Researcher: The target is a bacterial DUF3825 domain-containing protein: MITREEMLGALGTSATAQVVERFRGLAFIAPELLQRLADQALTEEWGRSNFALEKYLAVHIPWAIEQGAFSTSEDQIFFSAGHLQTRYGTPLYLVFERNDGPFDQLLYCKYAGTNPSAPNFPSPPEIPAVPEINKGSEIVMLHDHILGDNADRVPFLRDTPPVAQMCAISGAIQWSLNSNLEISYYYFGTMSFLAPLYLQSRENITEAPDLIAPVQVNRDNLVVRTVLTPHMPYANARVAVERHDKLPAWMLSAWNAHSTELSDTQVENPEQAQ

The starting minibinder is: MLSKEEQNEIRREQIKELGDLIAEIKKEYEKTGIDDDFAKMLYEITKKEIQAFMYKLWHEIKAN

A model of the two together, with the target as the first chain:
Amino acid sequence: MITREEMLGALGTSATAQVVERFRGLAFIAPELLQRLADQALTEEWGRSNFALEKYLAVHIPWAIEQGAFSTSEDQIFFSAGHLQTRYGTPLYLVFERNDGPFDQLLYCKYAGTNPSAPNFPSPPEIPAVPEINKGSEIVMLHDHILGDNADRVPFLRDTPPVAQMCAISGAIQWSLNSNLEISYYYFGTMSFLAPLYLQSRENITEAPDLIAPVQVNRDNLVVRTVLTPHMPYANARVAVERHDKLPAWMLSAWNAHSTELSDTQVENPEQAQ
Amino acid sequence: MLSKEEQNEIRREQIKELGDLIAEIKKEYEKTGIDDDFAKMLYEITKKEIQAFMYKLWHEIKAN
């Protein structure tokens, strides 16, 4: 029988921060099976080769393991496929078996669908609580990275002195948080926030922001290490919600436009972009 | 007509060859030093497709 402890032991050995690499020690999900899962789920854009879906599962399955939100029968283990459902509202499930071959993964995914042969149908895992944010906290920004390494993300500010650029970004972060515009965001094993930044106009917050700031919440301060374009955080924001329609419409639009453009060019790696 | 064991020996040889192919693809990817998102994605999906075929062969051995 596959145990919770055995599965947790298989996860956490990667020296890298990428959640998909960490998941690689636990389980193998064939690309064809991942596509079958995507085809059955309520329609959404998962990116080229379904990489956003792979990342979604690489986070939600470990959450299910930690919470005991799985069932077992002999050498099989059953999970909800996160919170995914068909267009008919039917939950989707994954079935894994213990790998007994010459492979590195503990588990092999055998089935993705609505009708597993399970003794009990597992519940989806709870999405962990986001830390409370003290919006009055000091905001610490890594200006060399934001203005240097990310300068091409702020071209409309490039003729402004660096101090004025940082003031504009800081003010937009403060305004965004005071206006309760923050979006739940998963990064590196931690729940956190994105602050959409309106640097040019604040007349219509349903439109795409100019930039997005990931906010690291510490006890005594908030840290902003970078600024992102509106499509860049999608996969990590998608992980933090049960359904894609819980995300702002502008984020969905930016992601869809980016994914369509990249179908003929280059796929952005969300882990490296952050 | 091949025996079950002869069929399975062919499958084991295929699994070994596919594992060697993954190792070779990894060497070529690392040797190029290419650090762009498309190259990384192509390498990862190619590896996963080869692994999926290795798993298919393994399960055929077990079922035979």

Modeller: Every structure and binding outcome here is computed rather than measured.

Researcher: How do glutamine in place of Met41 and threonine in place of Tyr55 affect this binder, our first template?

Modeller: It probably performs far worse. Met41 packed against target Arg48 and Val267, and Tyr55 against target Phe28, Phe103 and Tyr108. The variant cannot be placed reliably, so its contacts are unknown.

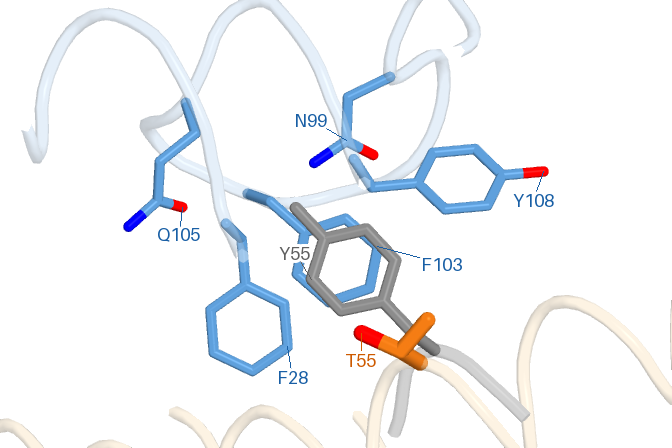
Threonine (orange) in place of Tyr55 (gray), with target Phe28, Phe103 and Tyr108 (blue). The close-ups each come from a single predicted structure, whose polar contacts are dashed; the discussion ignores those that don't recur across predictions.

Researcher: Where does tyrosine in place of Phe38, with histidine in place of Tyr55, stand?

Modeller: Predicted level with the template. Either ring at 38 only grazes target Thr265. His55 keeps the aromatic packing and a hydrogen bond to target Asn99, losing the one to Gln105.

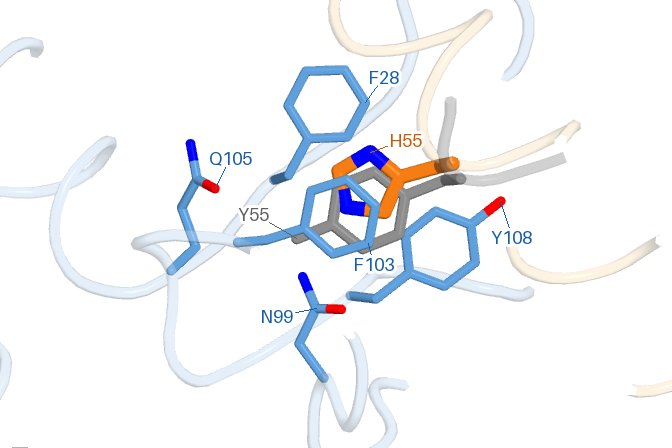
Histidine in place of Tyr55, with target Phe28, Asn99 and Gln105.

Researcher: Are isoleucine in place of Phe38 and serine in place of Ala52 likely to strengthen binding?

Modeller: No, probably neutral. Ser52 adds a hydrogen bond to target Glu32, but Ile38 makes no lasting contact and binder Ile45 leaves target Ser49.

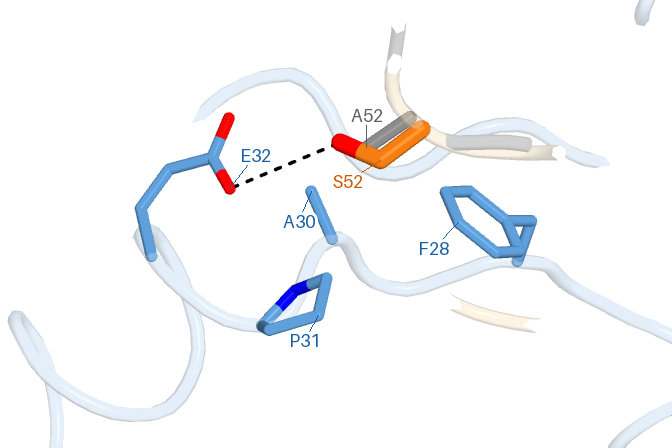
Serine in place of Ala52, with target Phe28 and Glu32.

Researcher: Evaluate valine in place of Lys48 with methionine in place of Tyr55.

Modeller: This probably underperforms the template. Val48 trades a salt bridge with target Glu54 for packing against Phe28 and Pro31. Met55 reaches the target's aromatic rings but loses both hydrogen bonds. The missing polar contacts may explain the drop.

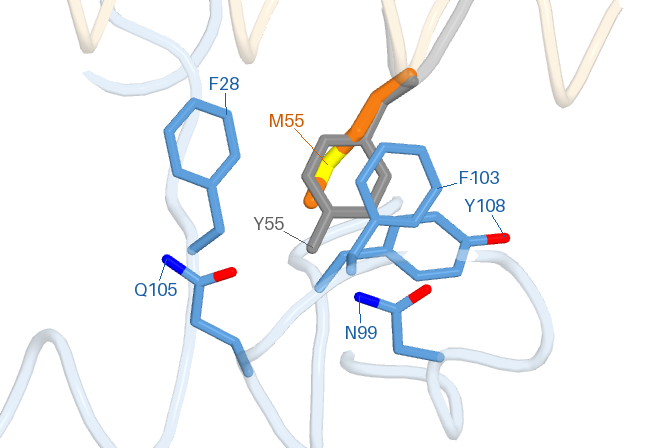
Methionine in place of Tyr55, with target Phe28, Phe103 and Tyr108.

Researcher: Where does tyrosine in place of Asp37, with methionine in place of Glu49, rank?

Modeller: Level, by prediction. Tyr37 hydrogen-bonds to target Arg48 and Glu268, where aspartate only skimmed the surface, and Met49 still meets target Pro31. The added contacts bring no evident benefit.

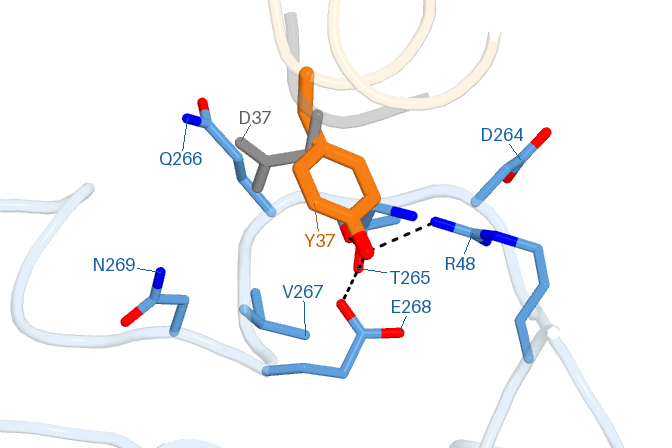
Tyrosine in place of Asp37, with target Arg48 and Glu268.

Researcher: Should tyrosine in place of Lys48 and methionine in place of Gln51 strengthen binding?

Modeller: Yes, likely, and this becomes the template. The pose shifts. Tyr48 gives up lysine's salt bridge, lies against target Arg24, Phe28, Pro31, Leu34 and Glu54, and hydrogen-bonds to the Ile29 backbone. Met51 keeps target Phe28 and adds Arg24 and Gln105. Covering this partly hydrophobic patch plausibly helps, though neither mutation is isolated.

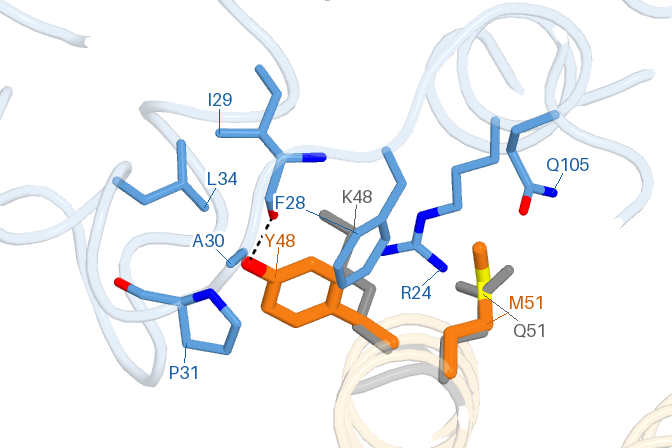
Tyrosine in place of Lys48 and methionine in place of Gln51, old binder overlaid on the new pose, with target Phe28 and Pro31.

Researcher: What do tyrosine in place of Met51 and valine in place of Tyr55 do?

Modeller: They probably leave it far below the template. Tyr51 hydrogen-bonds to target Gln105, but Val55 loses both of tyrosine's bonds, and binder Trp58 loses its bond to target Asp100. A ring at 51 apparently cannot replace one at 55.

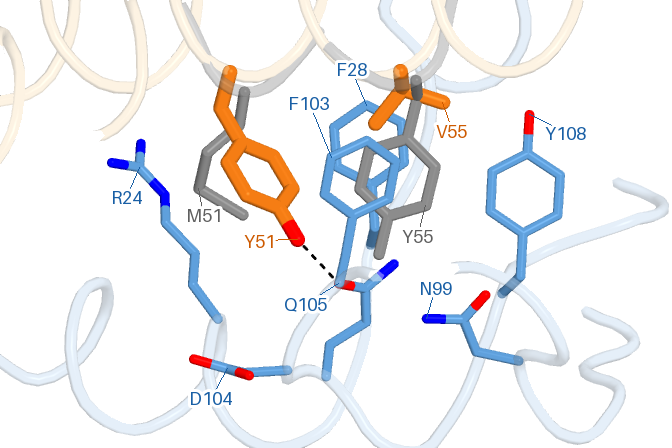
Tyrosine in place of Met51 and valine in place of Tyr55, with target Phe28 and Gln105.

Researcher: Where does leucine in place of Phe38, with asparagine in place of Met41, stand?

Modeller: Predicted far behind. In the template, Phe38 rests against target His258 and Leu262, and Met41 against target Phe51. The smaller replacements lose that packing and the pose shifts, suggesting these contacts steady the helix.

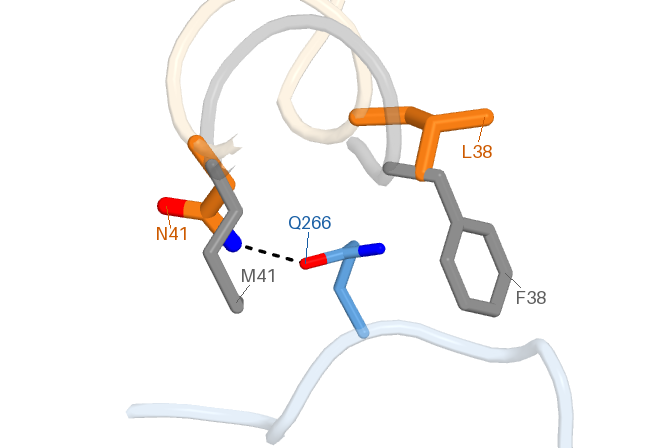
Leucine in place of Phe38 and asparagine in place of Met41, old binder overlaid on the new pose, with target Gln266.

Researcher: Are serine in place of Ala52 and histidine in place of Tyr55 likely to strengthen binding?

Modeller: No, they probably weaken it. Ser52 adds contact with target Phe28, while His55 loses the bond to target Gln105. Both mutations appeared in neutral pairs on the earlier template, and the contacts don't explain the difference.

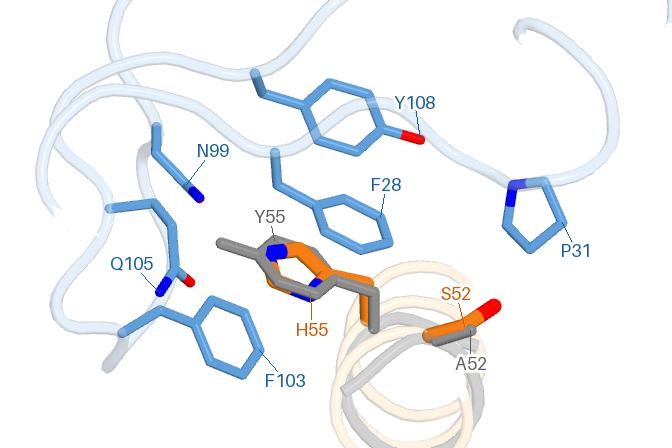
Serine in place of Ala52 and histidine in place of Tyr55, with target Phe28 and Gln105.

Researcher: Evaluate phenylalanine in place of both Tyr48 and Glu49.

Modeller: It probably underperforms by a wide margin. Phe48 loses target Leu34 and the Ile29 backbone bond, and Phe49 loses glutamate's bond to target Ser49. The pose shifts, pulling binder Phe38 off target Leu262 and binder Met41 off target Phe51. Either mutation could be responsible.

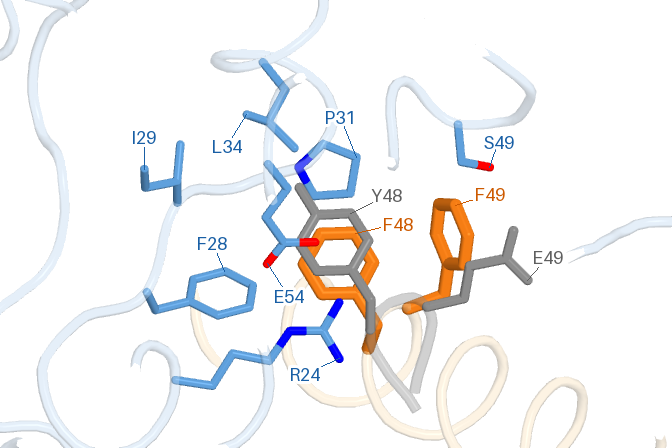
Phenylalanine in place of Tyr48 and Glu49, with target Ile29, Leu34 and Ser49.

Researcher: Where does aspartate in place of Met41, with glutamate in place of Lys47, rank?

Modeller: Predicted ahead, so it becomes the template. Asp41 keeps target Phe51 and adds a salt bridge with Lys55 and a hydrogen bond to His258. Position 47 switches its salt bridge from target Glu21 to Arg24. Both acids find complementary charges, which may explain the gain.

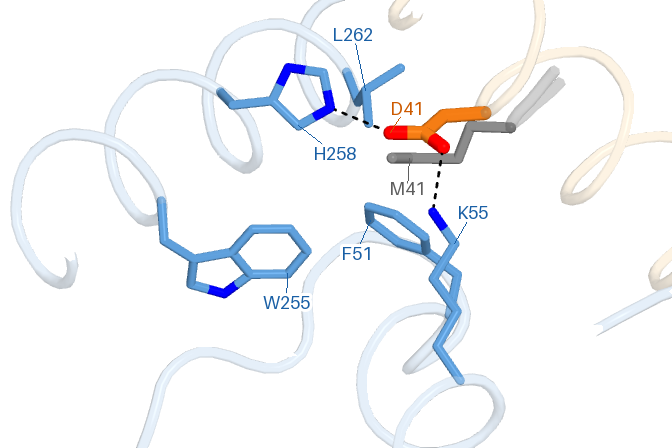
Aspartate in place of Met41, with target Phe51, Lys55 and His258.

Researcher: Should glutamine in place of Tyr48 and histidine in place of Tyr55 strengthen binding?

Modeller: No, they probably weaken it greatly. Gln48 retains only target Pro31, and His55 loses target Tyr108 and Gln105. Histidine's earlier outcomes were milder, which hints that the lost packing at 48 matters.

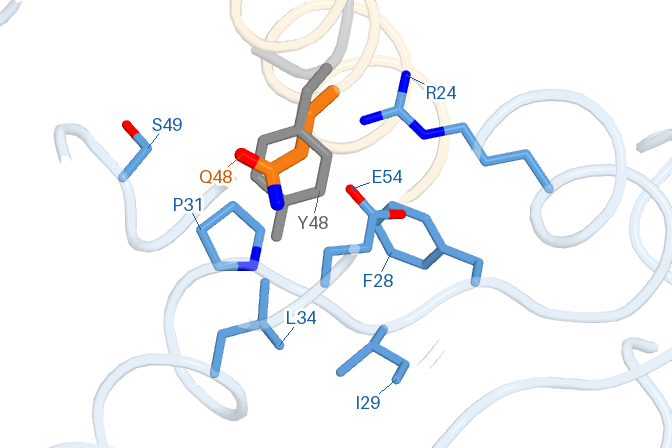
Glutamine in place of Tyr48, with target Phe28, Pro31 and Leu34.

Researcher: How do leucine in place of Gln14 and histidine in place of Tyr55 affect the binder?

Modeller: It probably matches the template. Position 14 hardly reaches the target either way. His55 keeps the aromatic packing and its bond to target Asn99, further implicating Gln48 in the previous round.

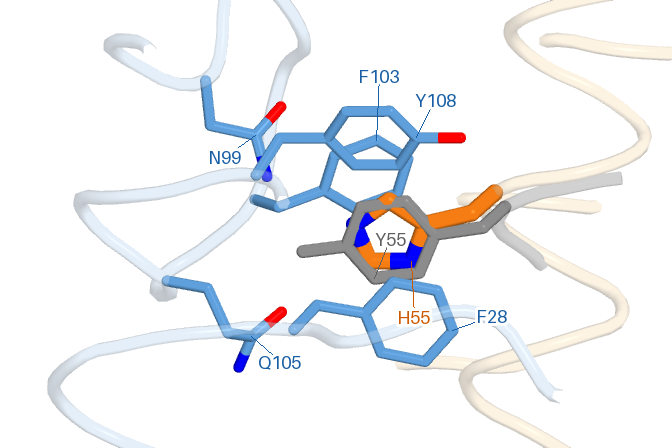
Histidine in place of Tyr55, with target Phe28, Asn99 and Tyr108.

Researcher: Where does proline in place of Asp37, with isoleucine in place of Phe53, stand?

Modeller: Level, as modelled. Pro37 keeps target Met232 but loses a hydrogen bond to Thr229. Ile53 gives up target Pro270, Glu271 and Gln274. These lost contacts seem dispensable.

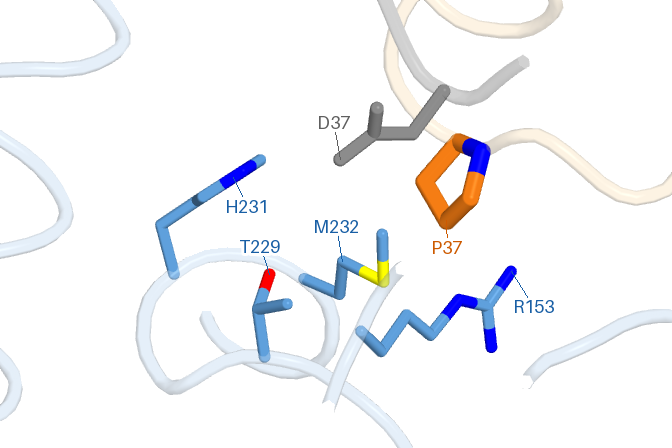
Proline in place of Asp37, with target Thr229 and Met232.

Researcher: Are tyrosine in place of Phe38 and methionine in place of Tyr48 likely to strengthen binding?

Modeller: No, probably neutral. Tyr38 adds a hydrogen bond to target Thr265. Met48 loses target Phe28 and the backbone bond but covers Pro31, Leu34, Phe51 and Glu54, so broad packing may suffice there.

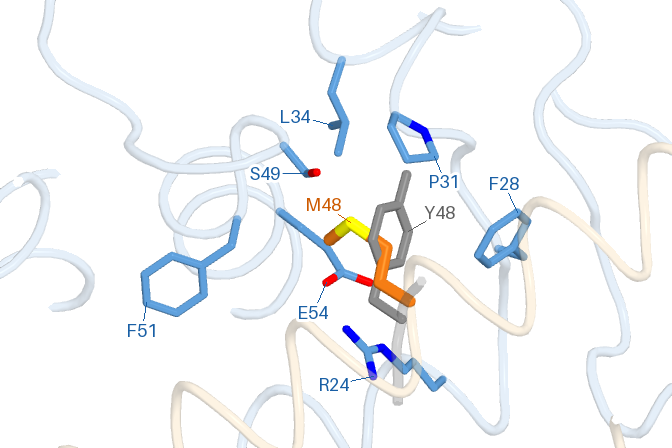
Methionine in place of Tyr48, with target Pro31, Leu34 and Phe51.

Researcher: Evaluate threonine in place of Phe38 with tryptophan in place of Tyr55.

Modeller: It probably matches the template. Thr38 only brushes target Glu261 and Leu262, where phenylalanine packed. Trp55 loses tyrosine's hydrogen bonds but spreads onto target Asn99 and Gly101, so its larger ring may compensate.

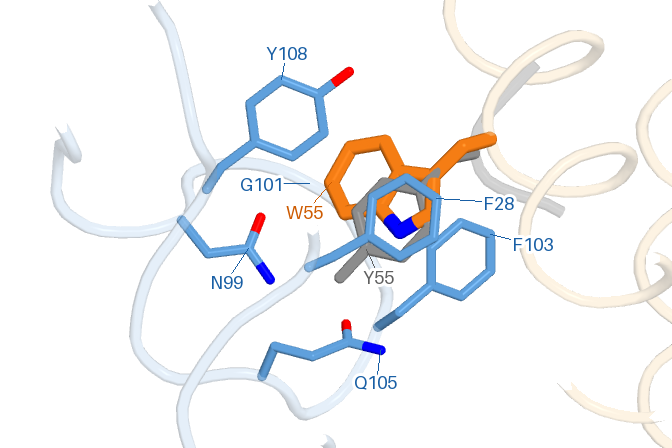
Tryptophan in place of Tyr55, with target Asn99, Gly101 and Phe103.

Researcher: Where does glycine in place of Asp35, with lysine in place of Glu47, rank?

Modeller: Predicted ahead, and both mutations are kept. Gly35, in a loop, gives up a salt bridge with target Arg153. Lys47 leaves target Arg24 to pair with Glu21 again, and binder Asp41 gains packing against target His258. The contacts don't settle which mutation helps.

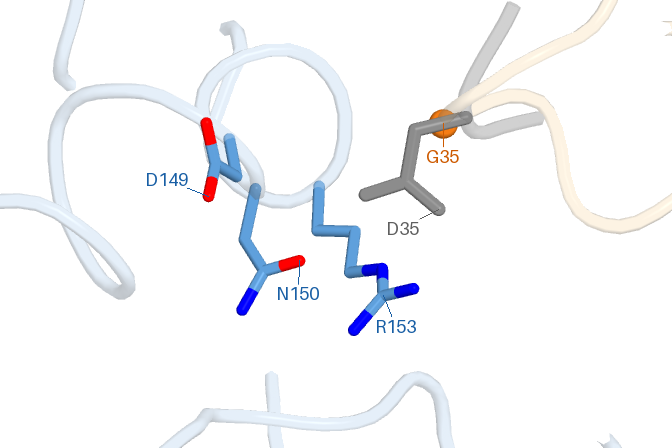
Glycine in place of Asp35, with target Asp149, Asn150 and Arg153.

Researcher: Which design is best overall?

Modeller: The one carrying Gly35, Asp41, Tyr48 and Met51, predicted to bind far better than the start: MLSKEEQNEIRREQIKELGDLIAEIKKEYEKTGIGDDFAKDLYEITKYEIMAFMYKLWHEIKAN

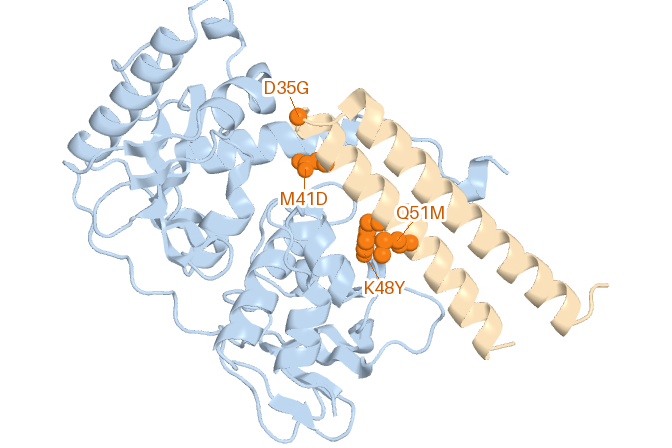
The final complex, with the target pale blue, the binder pale orange and side chains differing from the start as orange spheres.

Researcher: What does this target want from a binder?

Modeller: The predictions favor two anchors on the binder's second helix, although paired mutations blur individual credit. Position 55 suits an aromatic ring against target Phe28, Phe103 and Tyr108: tyrosine, tryptophan or, less dependably, histidine. Position 48 suits tyrosine or methionine, spanning target Pro31 and Leu34.

Around these, they favor aspartate at 41 facing target Lys55 and His258, methionine at 51 against target Phe28, and lysine at 47 facing target Glu21, together with glycine at 35. Binder positions 14, 37 and 53 appear tolerant.

They disfavor threonine, valine or methionine at 55, glutamine at 48, phenylalanine at both 48 and 49, and stripping the packing from 38 and 41 together.